# Side-chain changes in an antibody Fv directed at a putative Methylococcaceae transcriptional regulator

Target: MDIGDFLKRRRRQAGLTQEELAKKSRMSQSQISQIERGISDNVTIWNLRSIAKALGCAVVDLLPESDKKPRH

Starting Fv: VH: QVQLQESGAELVRPGASVKLSCKASGYTSTDSQTNWVKQRPGQGLEWIGNIYSGNGNTNYNQKFKDKATLTVDKSSNTAYIQLSSPTSEDSAVYYCTRLRWLIYYWGQGTTLTVSA VL: DIQLTQSPALMSASPGEKVTMTCSASSSIFAVYWYQQKPRSSPKPWIYLTSRLASGVPARFSGSGSGTSYSLTISSMEAEDAATYYCQQEDKPSLTFGGGTKLELK

Modelled complex:
Amino acid sequence: MDIGDFLKRRRRQAGLTQEELAKKSRMSQSQISQIERGISDNVTIWNLRSIAKALGCAVVDLLPESDKKPRH
Amino acid sequence: QVQLQESGAELVRPGASVKLSCKASGYTSTDSQTNWVKQRPGQGLEWIGNIYSGNGNTNYNQKFKDKATLTVDKSSNTAYIQLSSPTSEDSAVYYCTRLRWLIYYWGQGTTLTVSA
Amino acid sequence: DIQLTQSPALMSASPGEKVTMTCSASSSIFAVYWYQQKPRSSPKPWIYLTSRLASGVPARFSGSGSGTSYSLTISSMEAEDAATYYCQQEDKPSLTFGGGTKLELK
Repeated sequence: MDIGDFLKRRRRQAGLTQEELAKKSRMSQSQISQIERGISDNVTIWNLRSIAKALGCAVVDLLPESDKKPRH
Repeated sequence: QVQLQESGAELVRPGASVKLSCKASGYTSTDSQTNWVKQRPGQGLEWIGNIYSGNGNTNYNQKFKDKATLTVDKSSNTAYIQLSSPTSEDSAVYYCTRLRWLIYYWGQGTTLTVSA
Repeated sequence: DIQLTQSPALMSASPGEKVTMTCSASSSIFAVYWYQQKPRSSPKPWIYLTSRLASGVPARFSGSGSGTSYSLTISSMEAEDAATYYCQQEDKPSLTFGGGTKLELK
């Protein structure tokens, strides 16, 4: 599961369409769609922050679980 | 697998304009962000600027605005940096980096030597 | 314009020692990237989003921090870890790099 898959899941949980999320995050609907489909890889930290703010979640909620977590 | 292939080492005389290239292979994207970074021998990393392949927009570090010109050829997935009026201060390794899913991938670098 | 200050500029460690180096920002930032660079080689992605390891990075590496203070830690130094480490952040539209920490094997 990649960033686009997590974004789509969180957007649907918030009850938003791609167009509604685009408006709230000041991005285009095309941008949101391309990220969710995994075909746009020009994704910055600023993009993720804007999306997380629009969804009411943390940036970490849009990221896959890391396999290499610190033990302690 | 993303690979960034930069052009070969260059030895130029002062004032002779030079154009370096960075070709990406192993993927395509509707819009790519390519950054250029300078590293002089024994020195740190210095951001020159970037270019977006979707619309050709550029952003420059003010220090390099009169030195560097960034262009892109989307059909060949290649980004370019042209250095005008090079001096010995421009002798460095020039890296391209490309943003993919929050990670900046680096080319192998191009060594530019500006002779006396 | 956000400045990144890395410290120390130069350090050494023996095999097995814990290593910690810092990256301080002049104002609050969201996250940092770390790169490992060996002589005559390009910088390699090492840590992104403060704490996530890039592909192939040994588990002995970790990253942490928030606000203006960030660190890279090696839990147990290995000879192959001797390199220069750079922190970087996105200062839209630009990238900003720290001055580097050179880590030598003692």

The site centred on the target's Gly38–Thr44 loop and the helix beginning at Ile45. Heavy-chain (HC) CDR-H3 lay along the loop, while the light chain (LC) covered Ile45, Trp46 and Arg49. Residues without a chain label belong to the target, and numbering is sequential along each chain. All structures and binding outcomes were computed, not measured.

## CDR-H1 and CDR-H3 along the target loop

With HC p.Thr30Glu in place, predicted binding was stronger than for the starting design. The CDR-H1 threonine had only grazed Gln34 and Ile39, whereas glutamate packed against Ile39 and formed a main-chain hydrogen bond with it. Closer seating of the loop, rather than charge, may have helped. This mutant became the current lead.

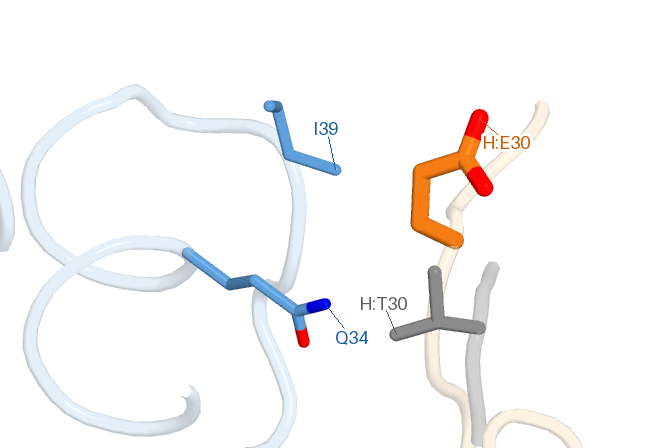
HC p.Thr30Glu near Gln34 and Ile39, with the old side chain gray, the new one orange and target residues blue. Each close-up shows one of several predicted models, with close polar atoms joined by dashes; the description keeps to bonds found in a majority of the models.

The HC p.Leu102Ala mutant, modelled with the target, appeared a weaker binder than the current lead. Leucine had packed against Ile3, Val43, Thr44, Ile45 and Leu48. Alanine kept the backbone bond to Val43 but packed only on Leu48, probably leaving this hydrophobic patch underfilled.

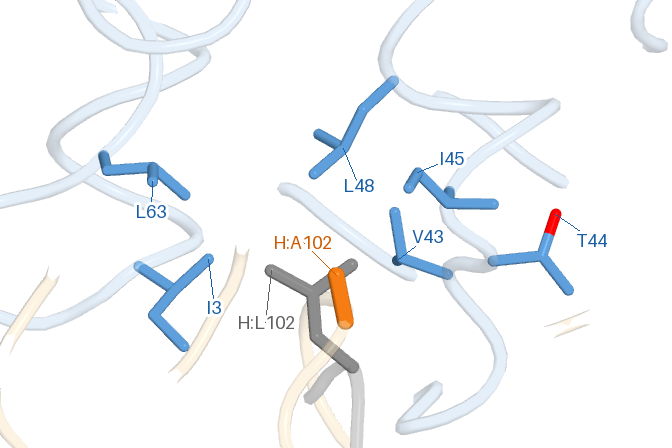
HC p.Leu102Ala among Ile3, Val43, Ile45 and Leu48.

## The Ile45 helix and its flanking loop

The affinity of the LC p.Phe30Tyr, LC p.Lys92Met mutant was estimated to be lower than the current lead's. In CDR-L1, tyrosine retained packing on Ile45 and Arg49 and hydrogen-bonded to the latter, but lost Val59. Methionine, like lysine, lay against Trp46. Neither change was tested alone.

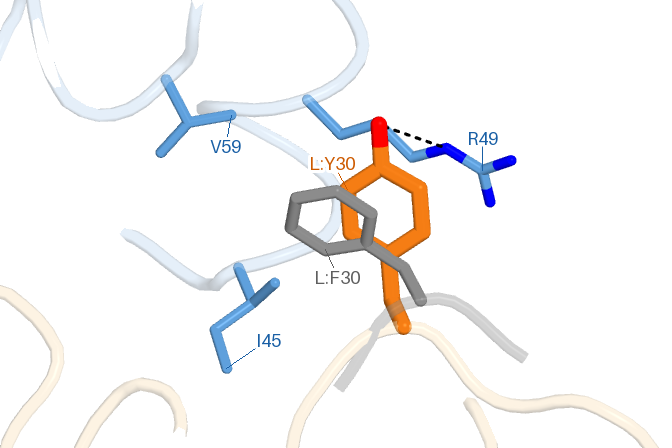
LC p.Phe30Tyr beside Ile45, Arg49 and Val59.

Predicted binding was impaired when HC p.Asp31Asn accompanied LC p.Phe30Tyr and LC p.Lys92Met. Here tyrosine kept Val59, so losing that contact could not explain both results, and methionine reached Thr44 as well as Trp46. The backbone bond from HC position 31 moved from Ser40 to Asn42, while HC Gln33 lost its bond to Asn42.

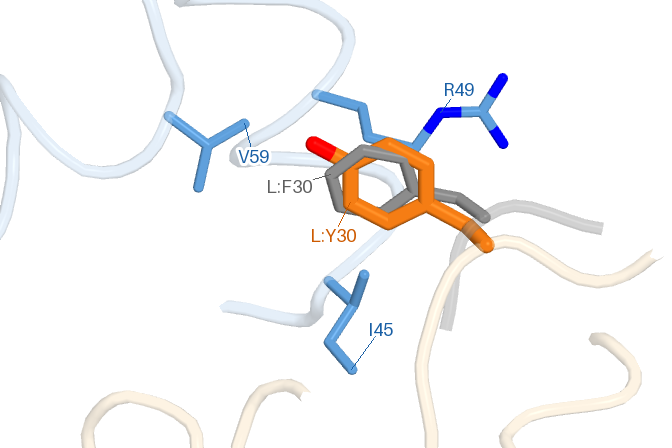
LC p.Phe30Tyr with Ile45, Arg49 and Val59.

HC p.Asp31Gln was expected to weaken binding. Aspartate had made a backbone hydrogen bond with Ser40, but the longer glutamine merely brushed Gln34 and Ser40–Asn42. The HC Gln33–Asn42 bond also disappeared, suggesting a loosened polar network.

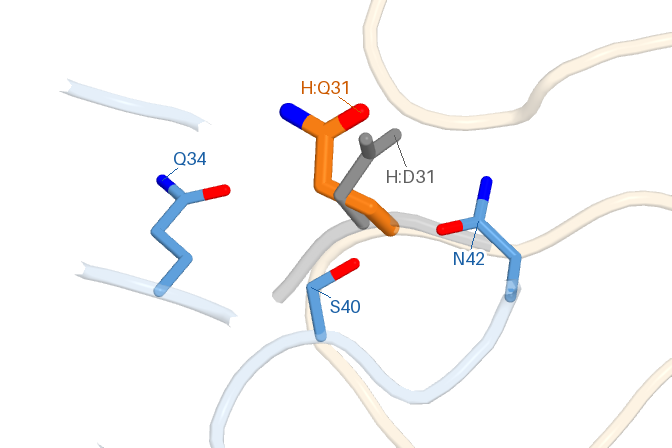
HC p.Asp31Gln near Gln34, Ser40 and Asn42.

For LC p.Tyr33Lys, the prediction was worse binding. The aromatic ring had rested on Ile45, whereas lysine found no stable partner, and CDR-H3 lost its main-chain bonds to Asp41 and Val43. A flexible, charged side chain was probably a poor cover for isoleucine.

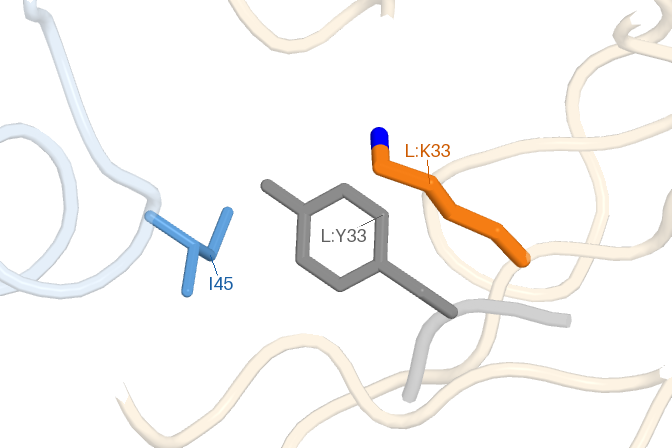
LC p.Tyr33Lys next to Ile45.

With HC p.Asp31Tyr, HC p.Gln33Ser and LC p.Arg52Glu in place, predicted binding was far weaker. Tyrosine exchanged the Ser40 bond for main-chain bonds with Ile39 and Asp41, and serine preserved the Asn42 bond. In CDR-L2, arginine had contacted Leu63 and Asp67, but glutamate packed only on Val60. CDR-H3 packing also thinned, and no single cause could be separated.

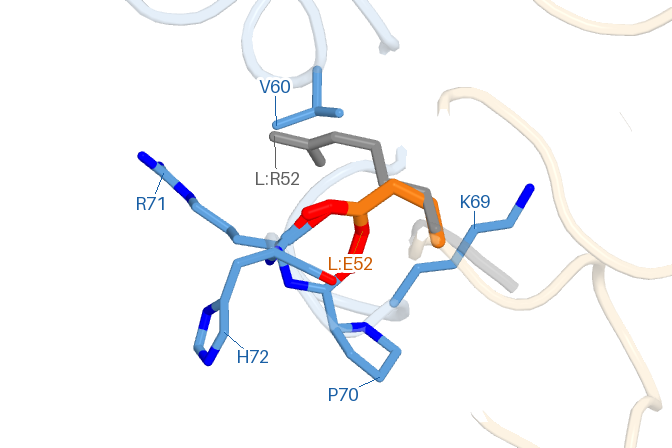
LC p.Arg52Glu with Val60, Lys69 and Arg71, the old binder superimposed on the new pose.

## The interface rim and CDR-L3

The HC p.Tyr52Ile, LC p.Ala54Leu mutant, modelled in complex, appeared a stronger binder. Isoleucine in CDR-H2 largely gave up tyrosine's packing on Asn42, and neither residue at LC position 54 engaged the target. The benefit may have been indirect, since HC Tyr27 gained a bond to the Gly38 backbone and HC Asp31 a backbone bond with Asn42. Both changes entered the current lead.

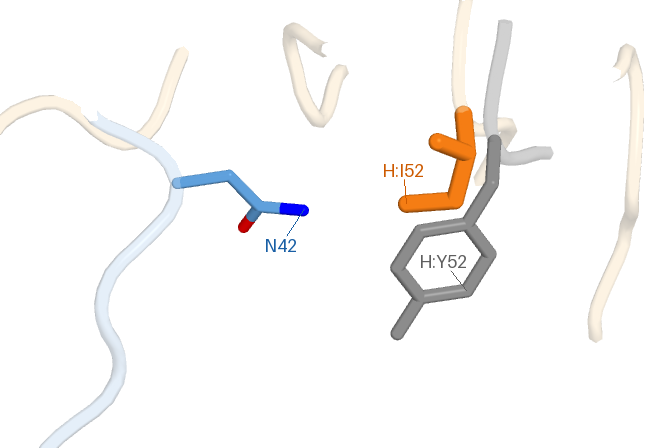
HC p.Tyr52Ile beside Asn42.

Affinity with HC p.Tyr27Arg, LC p.Tyr48Thr and LC p.Lys92Ile was estimated to be much lower than the current lead's. Arginine kept the Gly38 bond and added a salt bridge to Asp41, but HC Trp101 lost its hold on Asp41, possibly through competition. Isoleucine packed on Thr44 instead of Trp46, and framework position LC 48 remained without steady contact.

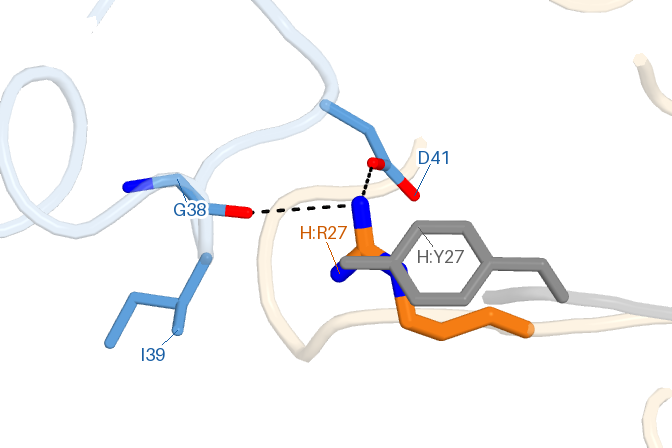
HC p.Tyr27Arg near Gly38, Ile39 and Asp41.

Predicted binding was severely impaired by LC p.Glu90Asn. Glutamate had packed on Thr44 and Ile45 and hydrogen-bonded to the backbone of Ile45 and Trp46. Asparagine retained only Ile45 packing, and LC Lys92 left Trp46. A helix's first turn exposes backbone NH groups, which a carboxylate probably capped better than a shorter, neutral amide.

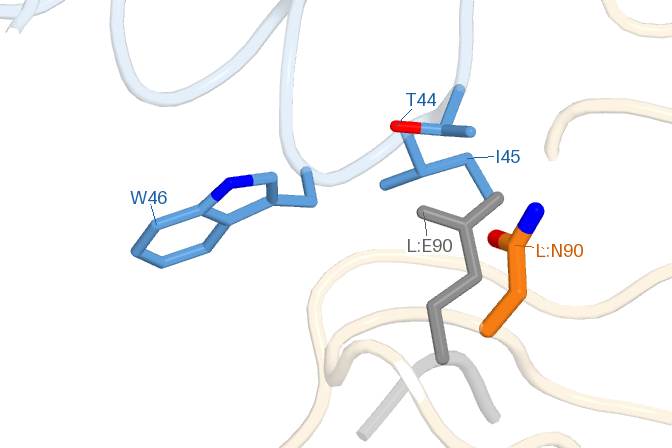
LC p.Glu90Asn at Thr44, Ile45 and Trp46.

Together, LC p.Ala31Gly, LC p.Tyr48His and LC p.Leu54Gly were expected to weaken binding greatly. The first position only skimmed Ile45 before and after, and the others made no lasting contact, so direct interactions did not explain the result. The two glycines may have made their loops too flexible.

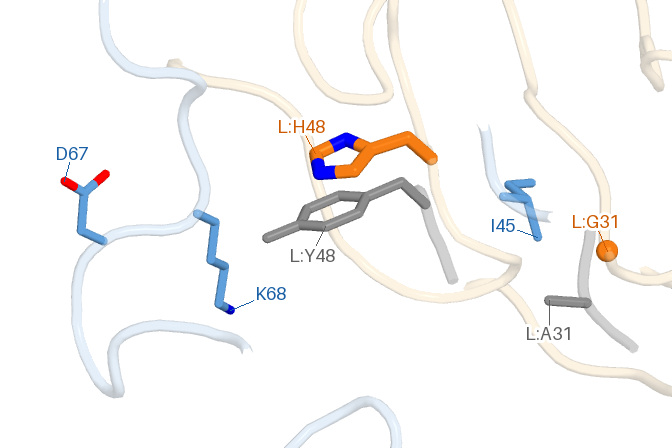
LC p.Ala31Gly and LC p.Tyr48His with Ile45, Asp67 and Lys68.

For LC p.Ser55Glu, the prediction was essentially unchanged binding. Neither side chain engaged the target steadily, so the added charge apparently found no partner. The change was not retained.

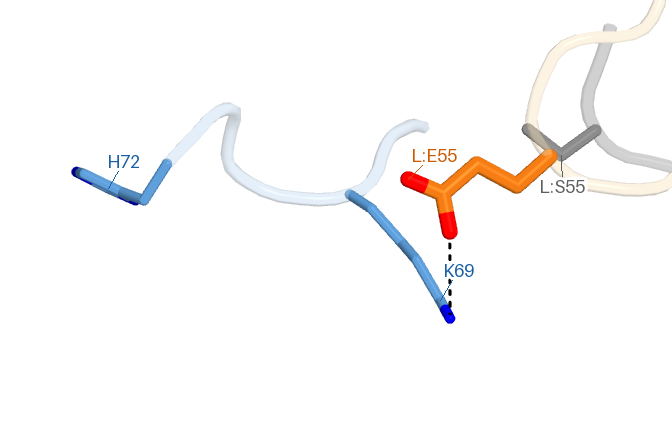
LC p.Ser55Glu with Lys69 and His72.

## Polar contacts around Asp41 and Arg49

With HC p.Glu30Thr, LC p.Phe30Asp and LC p.Leu54Ala in place, predicted binding was much weaker. The two reversions altered little directly, as HC Glu30 no longer held Ile39 in the current lead. Aspartate formed a salt bridge with Arg49 but surrendered the ring's packing on Ile45 and Val59, plausibly a poor trade, though it was not tested separately.

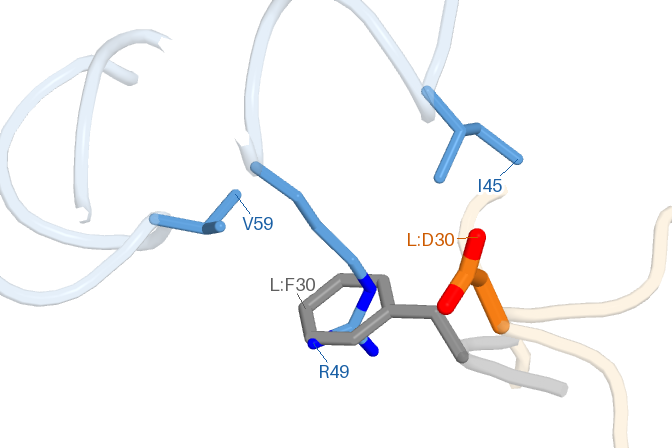
LC p.Phe30Asp beside Ile45, Arg49 and Val59.

The mutant carrying HC p.Ser29Leu, LC p.Arg52Glu and LC p.Glu90Trp appeared a far weaker binder when modelled. Leucine lost serine's Ser40 packing and Asp41 bond, and glutamate again moved from Leu63 to Val60. Tryptophan packed on Ile45 without the helix-capping bonds, echoing the asparagine result, and the whole pose shifted.

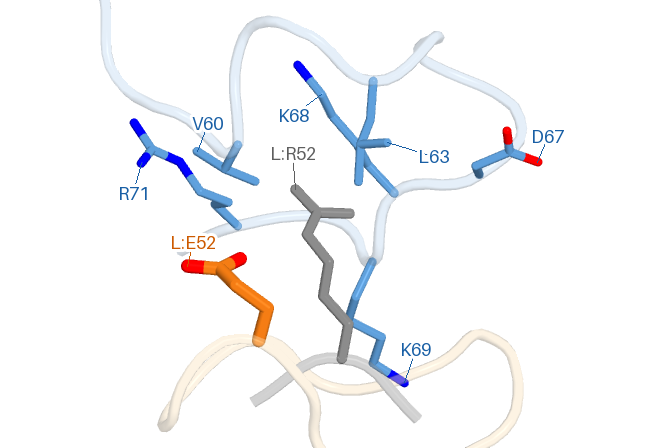
LC p.Arg52Glu with Val60, Leu63, Asp67 and Lys69.

The affinity of the HC p.Glu30Thr, HC p.Asp31Ser mutant was estimated to be close to the current lead's. Threonine restored Ile39 contact and bonded to Gln34, while serine lost the backbone bond with Asn42. These effects may have cancelled, and glutamate was evidently not required for reaching Ile39. Neither change was kept.

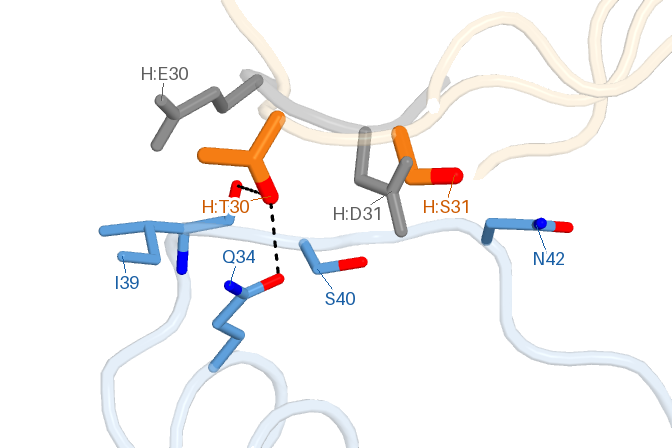
HC p.Glu30Thr and HC p.Asp31Ser near Gln34, Ile39, Ser40 and Asn42.

Predicted binding was about the same with HC p.Arg100Ala. Alanine lost the Asp41 salt bridge but still packed there, and HC Ser32 gained a hydrogen bond to Asp41. The bridge thus seemed dispensable, although the current lead kept arginine.

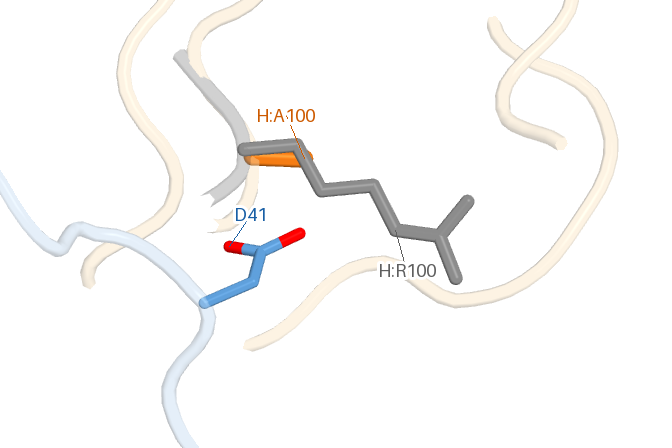
HC p.Arg100Ala beside Asp41.

## The light chain around Trp46 and Asp67

HC p.Asp31Asn, LC p.Phe30Tyr and LC p.Asp91Gly were together expected to improve binding. Asparagine kept the Asn42 backbone bond and added a bond to Gln34, while tyrosine covered Ile45 and Arg49 but not Val59. Aspartate at LC position 91 had lacked steady contact; glycine made a backbone bond with Trp46, and LC Glu90 gained packing there. The first two changes had fared worse alongside LC p.Lys92Met in an earlier background, so glycine's flexibility or the retained lysine may have mattered. All three joined the current lead.

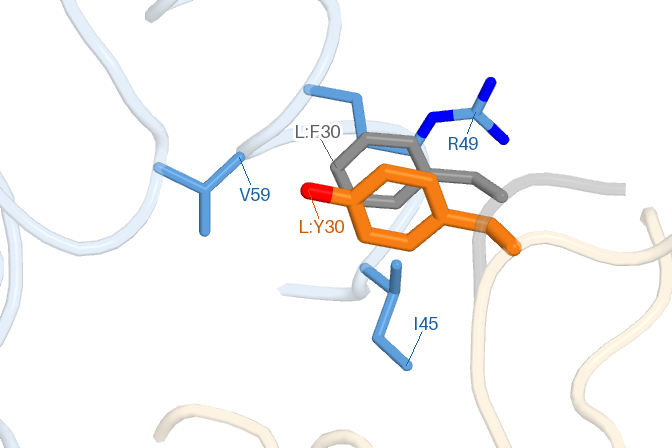
LC p.Phe30Tyr against Ile45, Arg49 and Val59.

For LC p.Tyr48Asn, the prediction was worse binding. Neither residue touched the target steadily, yet HC Asn31 lost its Gln34 bond and HC Leu99 its Asn42 packing. Every mutant replacing this tyrosine fared worse, suggesting that it supported the binding loops indirectly.

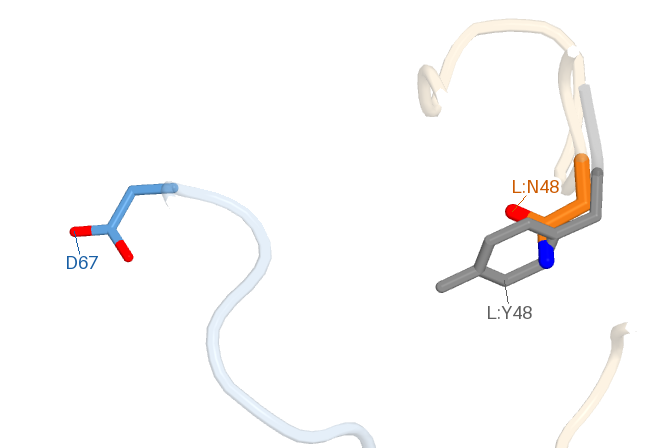
LC p.Tyr48Asn with Asp67.

## The assembled interface

The best design combined HC p.Thr30Glu, HC p.Asp31Asn and HC p.Tyr52Ile with LC p.Phe30Tyr, LC p.Ala54Leu and LC p.Asp91Gly. It was predicted to bind far better than the starting Fv, through a confidently modelled interface.

Final Fv: VH: QVQLQESGAELVRPGASVKLSCKASGYTSENSQTNWVKQRPGQGLEWIGNIISGNGNTNYNQKFKDKATLTVDKSSNTAYIQLSSPTSEDSAVYYCTRLRWLIYYWGQGTTLTVSA VL: DIQLTQSPALMSASPGEKVTMTCSASSSIYAVYWYQQKPRSSPKPWIYLTSRLLSGVPARFSGSGSGTSYSLTISSMEAEDAATYYCQQEGKPSLTFGGGTKLELK

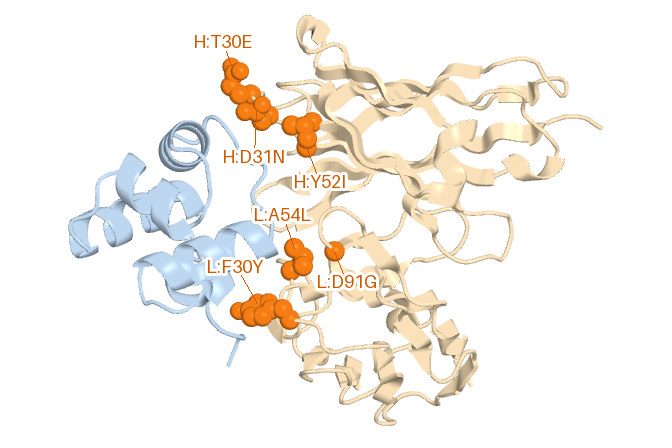
The final complex, with the target pale blue, the binder pale orange and side chains differing from the start as orange spheres.

The predictions favored bulky hydrophobic residues at HC Trp101 and HC Leu102, packed against Ile3 and Val43 with main-chain bonds to the target loop, although only the leucine was varied. They favored aromatic rings at LC positions 30 and 33 over Ile45, and glutamate at LC position 90 to cap the helix. In the best design, HC Asn31 and HC Gln33 supplied hydrogen bonds around Gln34 and Asn42, LC Gly91 and LC Lys92 met Trp46, and LC Arg52 rested on Leu63.

The predictions argued against shrinking HC Leu102, putting charge in place of the rings over Ile45, and replacing LC Glu90 or LC Tyr48. Charge reversal at LC position 52 and replacement of LC Lys92 were also suspect, though tested only in combination. Salt bridges to Asp41 or Arg49 brought no evident predicted benefit, whereas nonpolar packing and hydrogen bonds to the target backbone appeared to carry the interface.